# Fitting a minibinder to a rotifer homeobox protein

The surface covered by this binder was mostly helical, with an aromatic face, an acidic patch beside it, and a stretch where greasy and charged side chains mingled. It belonged to a homeobox domain-containing protein from Rotaria magnacalcarata, and the 87-residue minibinder reached it with its first two helices.

Target sequence: MDYYYTSCEFFTQCATVTLRVYLEITNVEKKLTDEQVQYLHEYYTMNQIPEPIEIDAIAKHWNIDDFDLSNWFFSRYMIDRAVEQRRFEAKRIAA

Starting binder: MSEEDEERLLILAAILIVGDALENIFEKYREKLKETGNKELIYKFFSEGFKVFDEAANALENGDFETFKKAVFRVISLDDLEEIVEN

Structure prediction before any mutation:
Amino acid sequence: MDYYYTSCEFFTQCATVTLRVYLEITNVEKKLTDEQVQYLHEYYTMNQIPEPIEIDAIAKHWNIDDFDLSNWFFSRYMIDRAVEQRRFEAKRIAA
Amino acid sequence: MSEEDEERLLILAAILIVGDALENIFEKYREKLKETGNKELIYKFFSEGFKVFDEAANALENGDFETFKKAVFRVISLDDLEEIVEN
Repeated sequence: MDYYYTSCEFFTQCATVTLRVYLEITNVEKKLTDEQVQYLHEYYTMNQIPEPIEIDAIAKHWNIDDFDLSNWFFSRYMIDRAVEQRRFEAKRIAA
Repeated sequence: MSEEDEERLLILAAILIVGDALENIFEKYREKLKETGNKELIYKFFSEGFKVFDEAANALENGDFETFKKAVFRVISLDDLEEIVEN
């Protein structure tokens, strides 16, 4: 097994998935008003992993696809976990 | 690259691979779940996916590979719509 080739594949996969997840967030936000987007980000700050009943309430209130809303929260959480790992890597390099 | 730097890259990759697998599963069943009109099933699906992802990420960051392996098998379970419907 070529060790160098395997490492390059993982790095490429990370970049591809990160871009795709960011695009998923943006695609949902395009369907929302600026006020709704602001509400989601504020809500996320207080509750990163909302309960199903909370997702249902927001989706009903805004009359939006609850699948899109659920995916927004999941994708947002994925990005946060990825940013945290990148911060650890950047901190080690700088030190 | 140090061994610690390589480990961090692998942890990042593993976290993103698990998340990507879950998003692919969500999209695979999107239309079928919406056709059921069963919102409870949709929310159960996402709730389990969230839980699995969070457990996998935490397990990897803590070096708990047994918990991570169990999370991976739960991802495989989520790719079985009939099992989710039965519960």

Every structure and every change in binding described here was predicted, not measured. Each mutant was compared with the baseline, the best design up to that point, beginning with the starting binder. Mutations always refer to the binder.

## The acidic patch and the aromatic face

K39V, in helix 2, replaced a lysine that formed a salt bridge with the target's D66. This mutant's predicted binding was weaker than the baseline's. Valine rested against the target's D56 instead, probably a poor trade because it offers an aspartate no opposite charge.

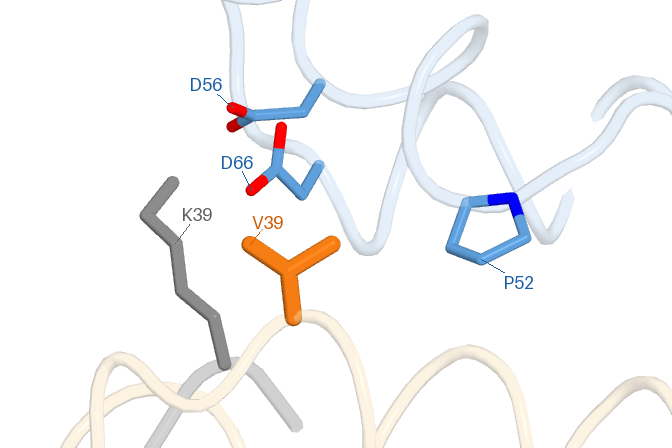
K39V near the target's D56 and D66, with the old side chain gray, the new one orange and target residues blue. Only one of the repeated predictions is pictured each time, with dashes for its possible hydrogen bonds; the text goes by what most predictions agree on, which may be fewer bonds.

F50G removed a helix 2 ring that nestled among the target's I49, F73, F74 and Y77. With it applied, predicted binding fell sharply. The mutant could not be placed reliably on the target. Glycine likely left this hydrophobic pocket empty, and may also have loosened the helix.

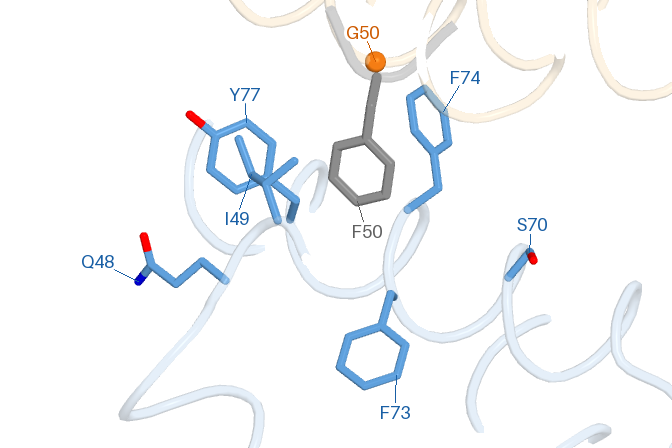
F50G laid onto the baseline's pose, with the target's I49, F73, F74 and Y77.

Y43N shortened a helix 2 tyrosine that touched the target's P52 and I55 and hydrogen-bonded to its D56 and D66. The computed verdict was roughly neutral. Asparagine kept the P52 contact and the bond to D56, suggesting that the large ring was dispensable.

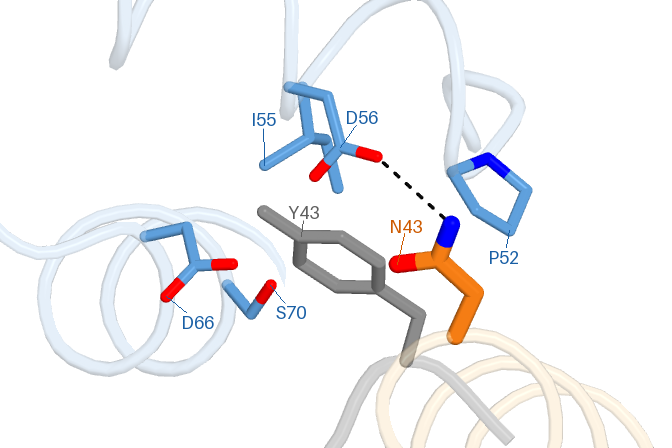
Y43N beside the target's P52, I55, D56 and D66.

F53W enlarged a helix 2 ring lying against the target's F74, Y77, M78 and R81. The mutant was predicted to bind less well than the baseline. Tryptophan touched the same residues, so the contacts did not explain the loss, though its shape may have fitted less neatly.

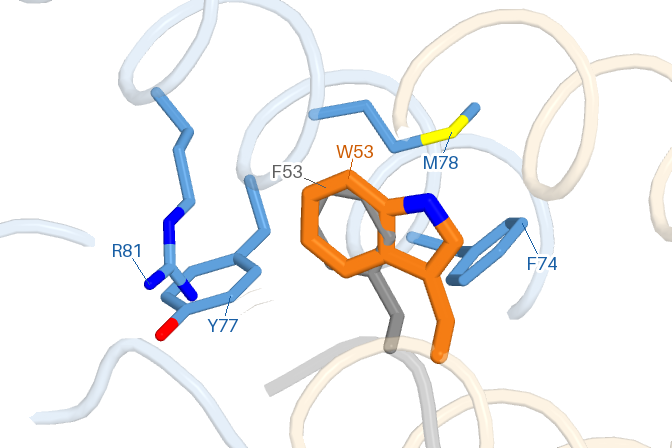
F53W among the target's F74, Y77, M78 and R81.

K39L again replaced the lysine paired with the target's D66. Modelled binding went down. Leucine reached D66 but could not form the salt bridge. As with valine, the missing positive charge was the likely cost.

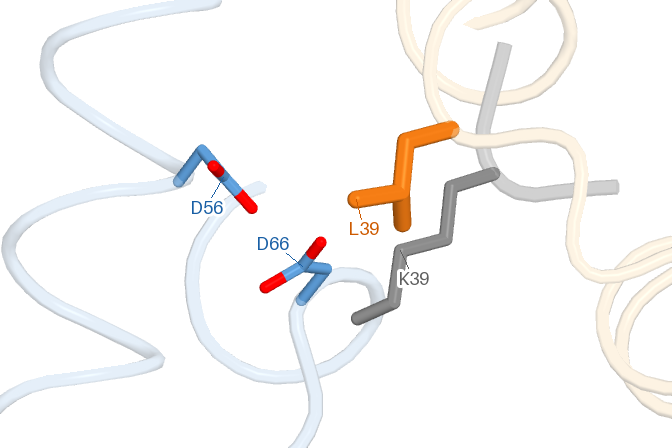
K39L with the target's D56 and D66.

R30Y changed a helix 1 arginine that lay against the target's F67 and formed salt bridges with its D65 and D68, despite the like charge of target K31 nearby. The prediction was strongly unfavorable. No trustworthy bound arrangement emerged, plausibly because a rigid, neutral ring could not satisfy the aspartates.

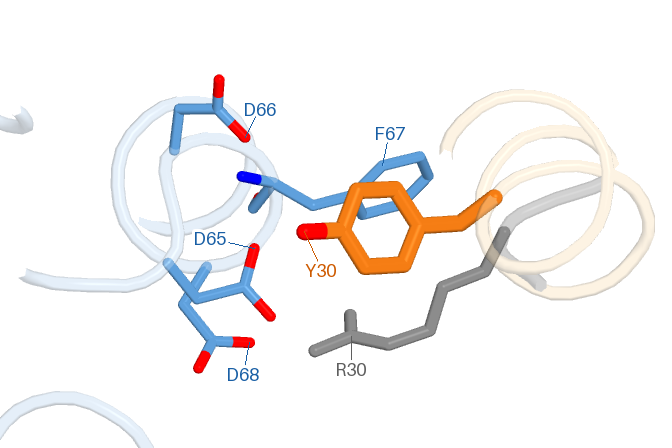
R30Y laid onto the baseline's pose, with the target's D65, F67 and D68.

R30H put a smaller ring in place of the same bridging arginine. Predicted binding was weaker than the baseline's. Histidine kept the contact with the target's F67 but lost both salt bridges. Being short and mostly uncharged, it probably lacked what arginine supplied, though it was tolerated better than tyrosine.

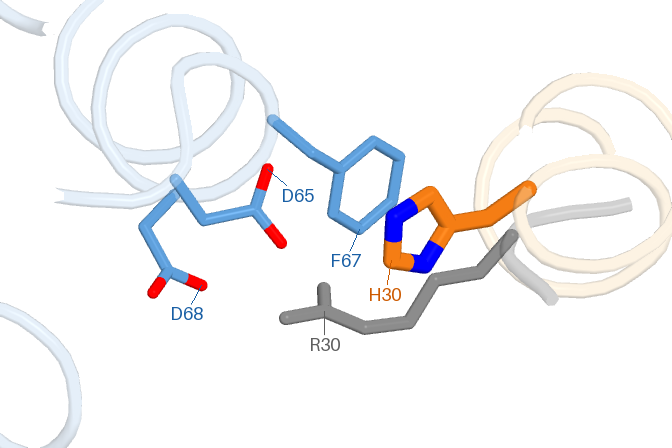
R30H near the target's D65, F67 and D68.

Y43K replaced the tyrosine that hydrogen-bonded to the target's D56 and D66. Predicted binding went up, and this mutant became the baseline. Lysine kept the contact with the target's P52 and formed a salt bridge with D56, likely suiting the acidic patch better than neutral tyrosine or asparagine. The far end of the interface shifted too, with the binder's M1 and L9 meeting the target's I93.

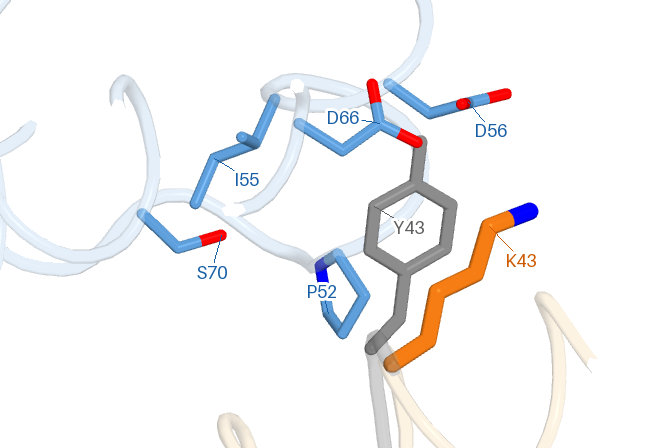
Y43K with the target's P52, I55, D56 and D66.

## Helix 1 and the edge of the acidic patch

E27N altered a helix 1 glutamate that only grazed the target's N71. The computed effect on binding was unfavorable. Asparagine hydrogen-bonded to the target's E24, but the binder's E23 now sat close to that same acid, and repulsion may have outweighed the new bond.

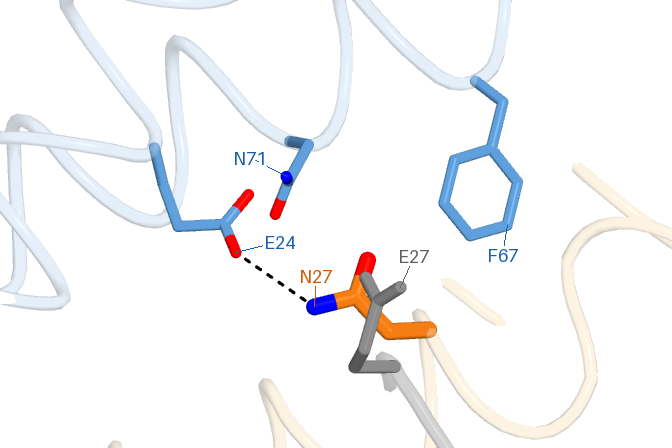
E27N near the target's E24, F67 and N71.

L10K put a charge in helix 1 where leucine had leaned on the target's F10. This mutant's modelled binding was weaker than the baseline's. Lysine still touched the ring, but was presumably a poorer partner for it than a fully hydrophobic side chain.

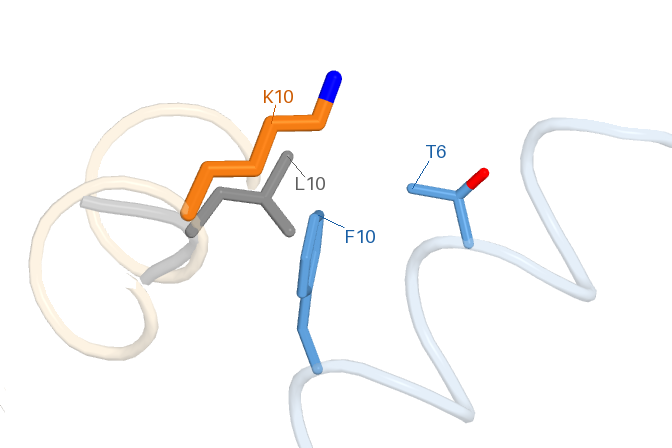
L10K with the target's T6 and F10, the old binder laid onto the new pose.

L9F enlarged the neighboring leucine, which by then touched the target's E89 and I93. Predicted binding dropped. Phenylalanine lay against the target's F10 and F11 instead, and the binder's M1 and D5 left I93. Those two contacts also vanished with unrelated mutations, however, so they were a doubtful explanation.

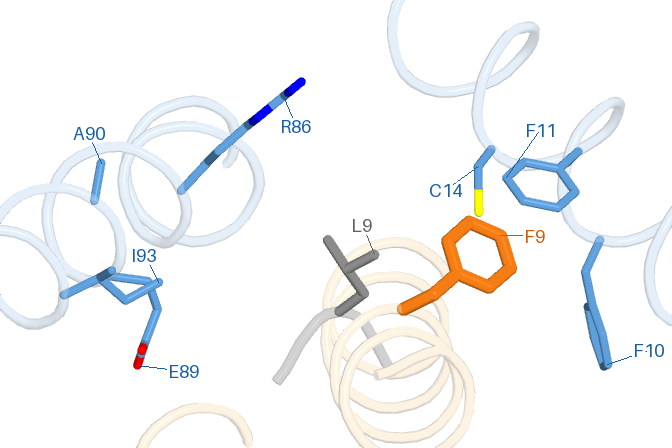
L9F among the target's F10, F11, E89 and I93.

K43L replaced the helix 2 lysine that touched the target's P52 and paired with its D56. The prediction was unfavorable. Leucine rested against the target's P52, I55 and D56, but the added packing apparently could not make up for the salt bridge.

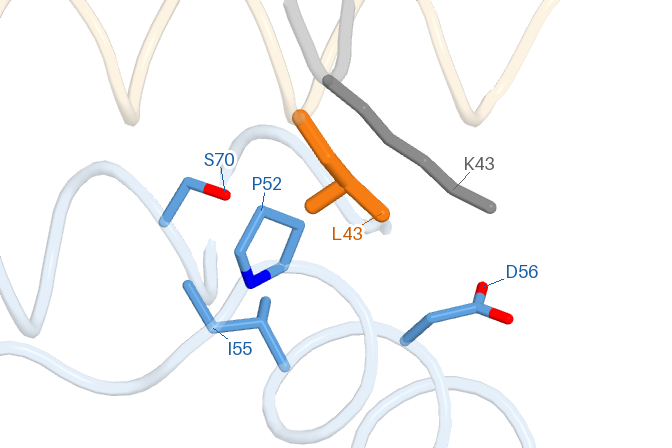
K43L beside the target's P52, I55 and D56.

L12I moved the branch point of a helix 1 leucine lying along the target's Q85, R86 and E89. The mutant was expected to bind more weakly than the baseline. Isoleucine kept Q85 and R86 but lost E89, as did the binder's R8, whose salt bridge disappeared. Branching next to the backbone may have suited both the helix and this surface less well.

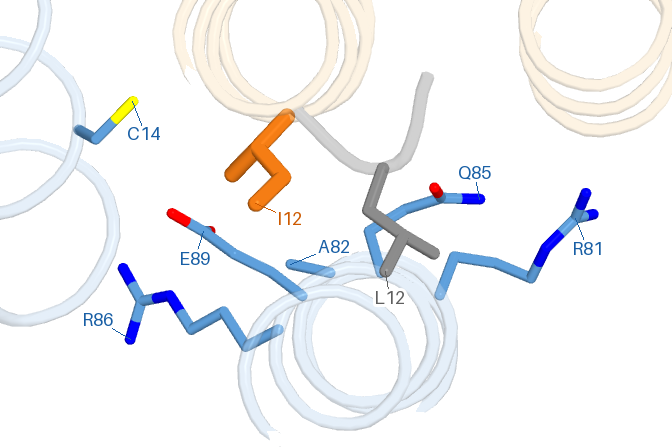
L12I with the target's Q85, R86 and E89.

L10E swapped the leucine on the target's F10 for an acid. Predicted binding plunged. Glutamate made no lasting contact with the target, whereas lysine had at least reached the ring. Both results suggested a need for hydrocarbon here, which glutamate's shorter charged side chain supplied least well.

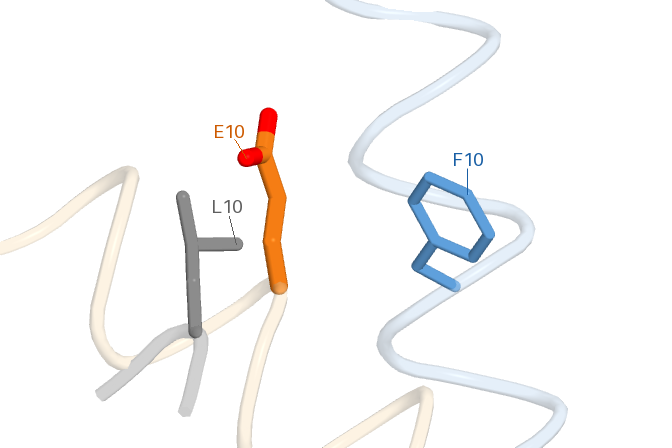
L10E and the target's F10.

F26W widened a helix 1 ring that sat against the target's F74. The computed verdict was unfavorable. Tryptophan kept that partner and found no new one, leaving no clear explanation in its contacts.

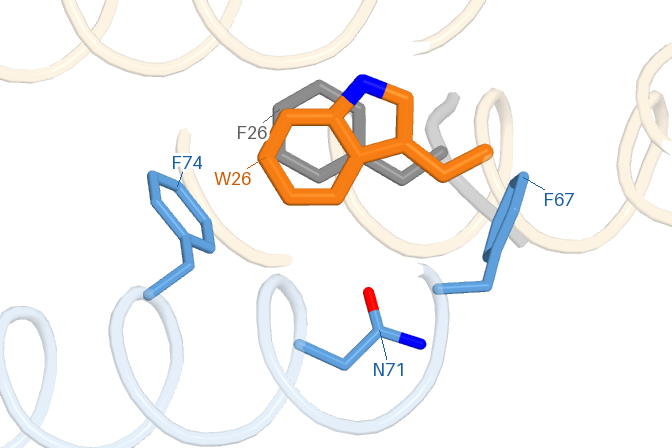
F26W near the target's F67, N71 and F74.

K43M exchanged the lysine paired with the target's D56 for an uncharged chain of similar shape. Its predicted binding was weaker than the baseline's. Methionine touched only the target's P52. Together with the leucine mutant, this pointed to charge as the source of lysine's advantage.

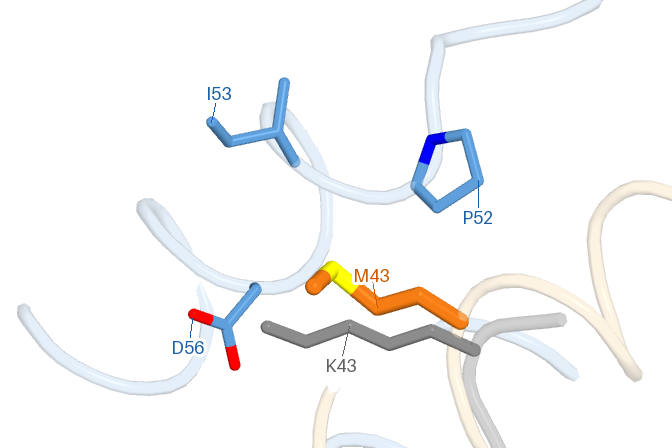
K43M with the target's P52 and D56.

## Around the target's F74 and M78

E23L replaced a helix 1 glutamate that lay against the target's F74 and M78 and hydrogen-bonded to its S75. Predicted binding rose, and the mutation joined Y43K in the baseline. Leucine gave up the hydrogen bond, kept F74 and M78, and added contact with the target's R20. It probably suited these greasy neighbors better than an acid, which is costly to shield from water.

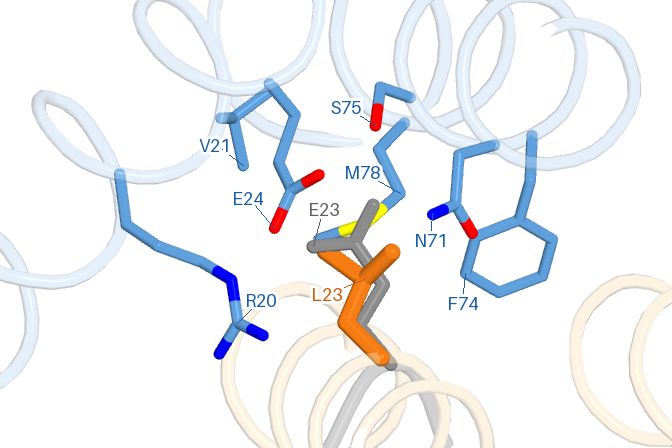
E23L among the target's R20, F74, S75 and M78.

F53L trimmed the helix 2 ring that touched the target's F74, Y77, M78 and R81. The prediction was unfavorable. Leucine held the first three but no longer reached R81. Since larger tryptophan had also fared worse, phenylalanine seemed to offer the best fit of those tried.

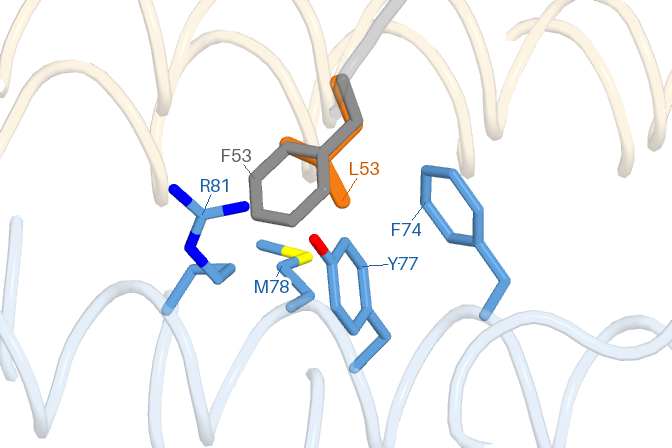
F53L with the target's F74, Y77, M78 and R81.

## The whole interface

The best design was Y43K+E23L. It had a confidently modelled interface and was predicted to bind far better than the starting binder.

Final binder: MSEEDEERLLILAAILIVGDALLNIFEKYREKLKETGNKELIKKFFSEGFKVFDEAANALENGDFETFKKAVFRVISLDDLEEIVEN

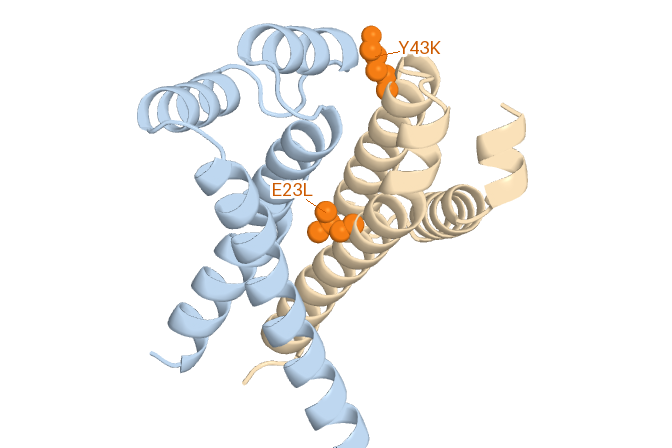
The final complex, with the target pale blue, the binder pale orange and the Y43K+E23L side chains as orange spheres.

On the target's aromatic face, around F73, F74, Y77 and M78, the predictions favored well-fitted hydrophobic side chains: phenylalanine at binder positions 26, 50 and 53, and leucine at 23. Along helix 1 they also favored leucine at 9, 10 and 12, facing the target's F10 and its Q85 to I93 stretch.

At the acidic patch formed by the target's D56, D65, D66 and D68, they favored long, positive side chains: arginine at binder position 30 and lysine at 39 and 43. The binder's D20, D54 and E61 paired with the target's R20 and R81, but their contribution went untested.

The predictions argued most strongly against removing the ring at binder position 50, putting tyrosine at 30, or placing an acid at 10. They also disfavored tryptophan at 26 and 53, asparagine at 27, and any trade of a salt bridge at the acidic patch for hydrophobic packing.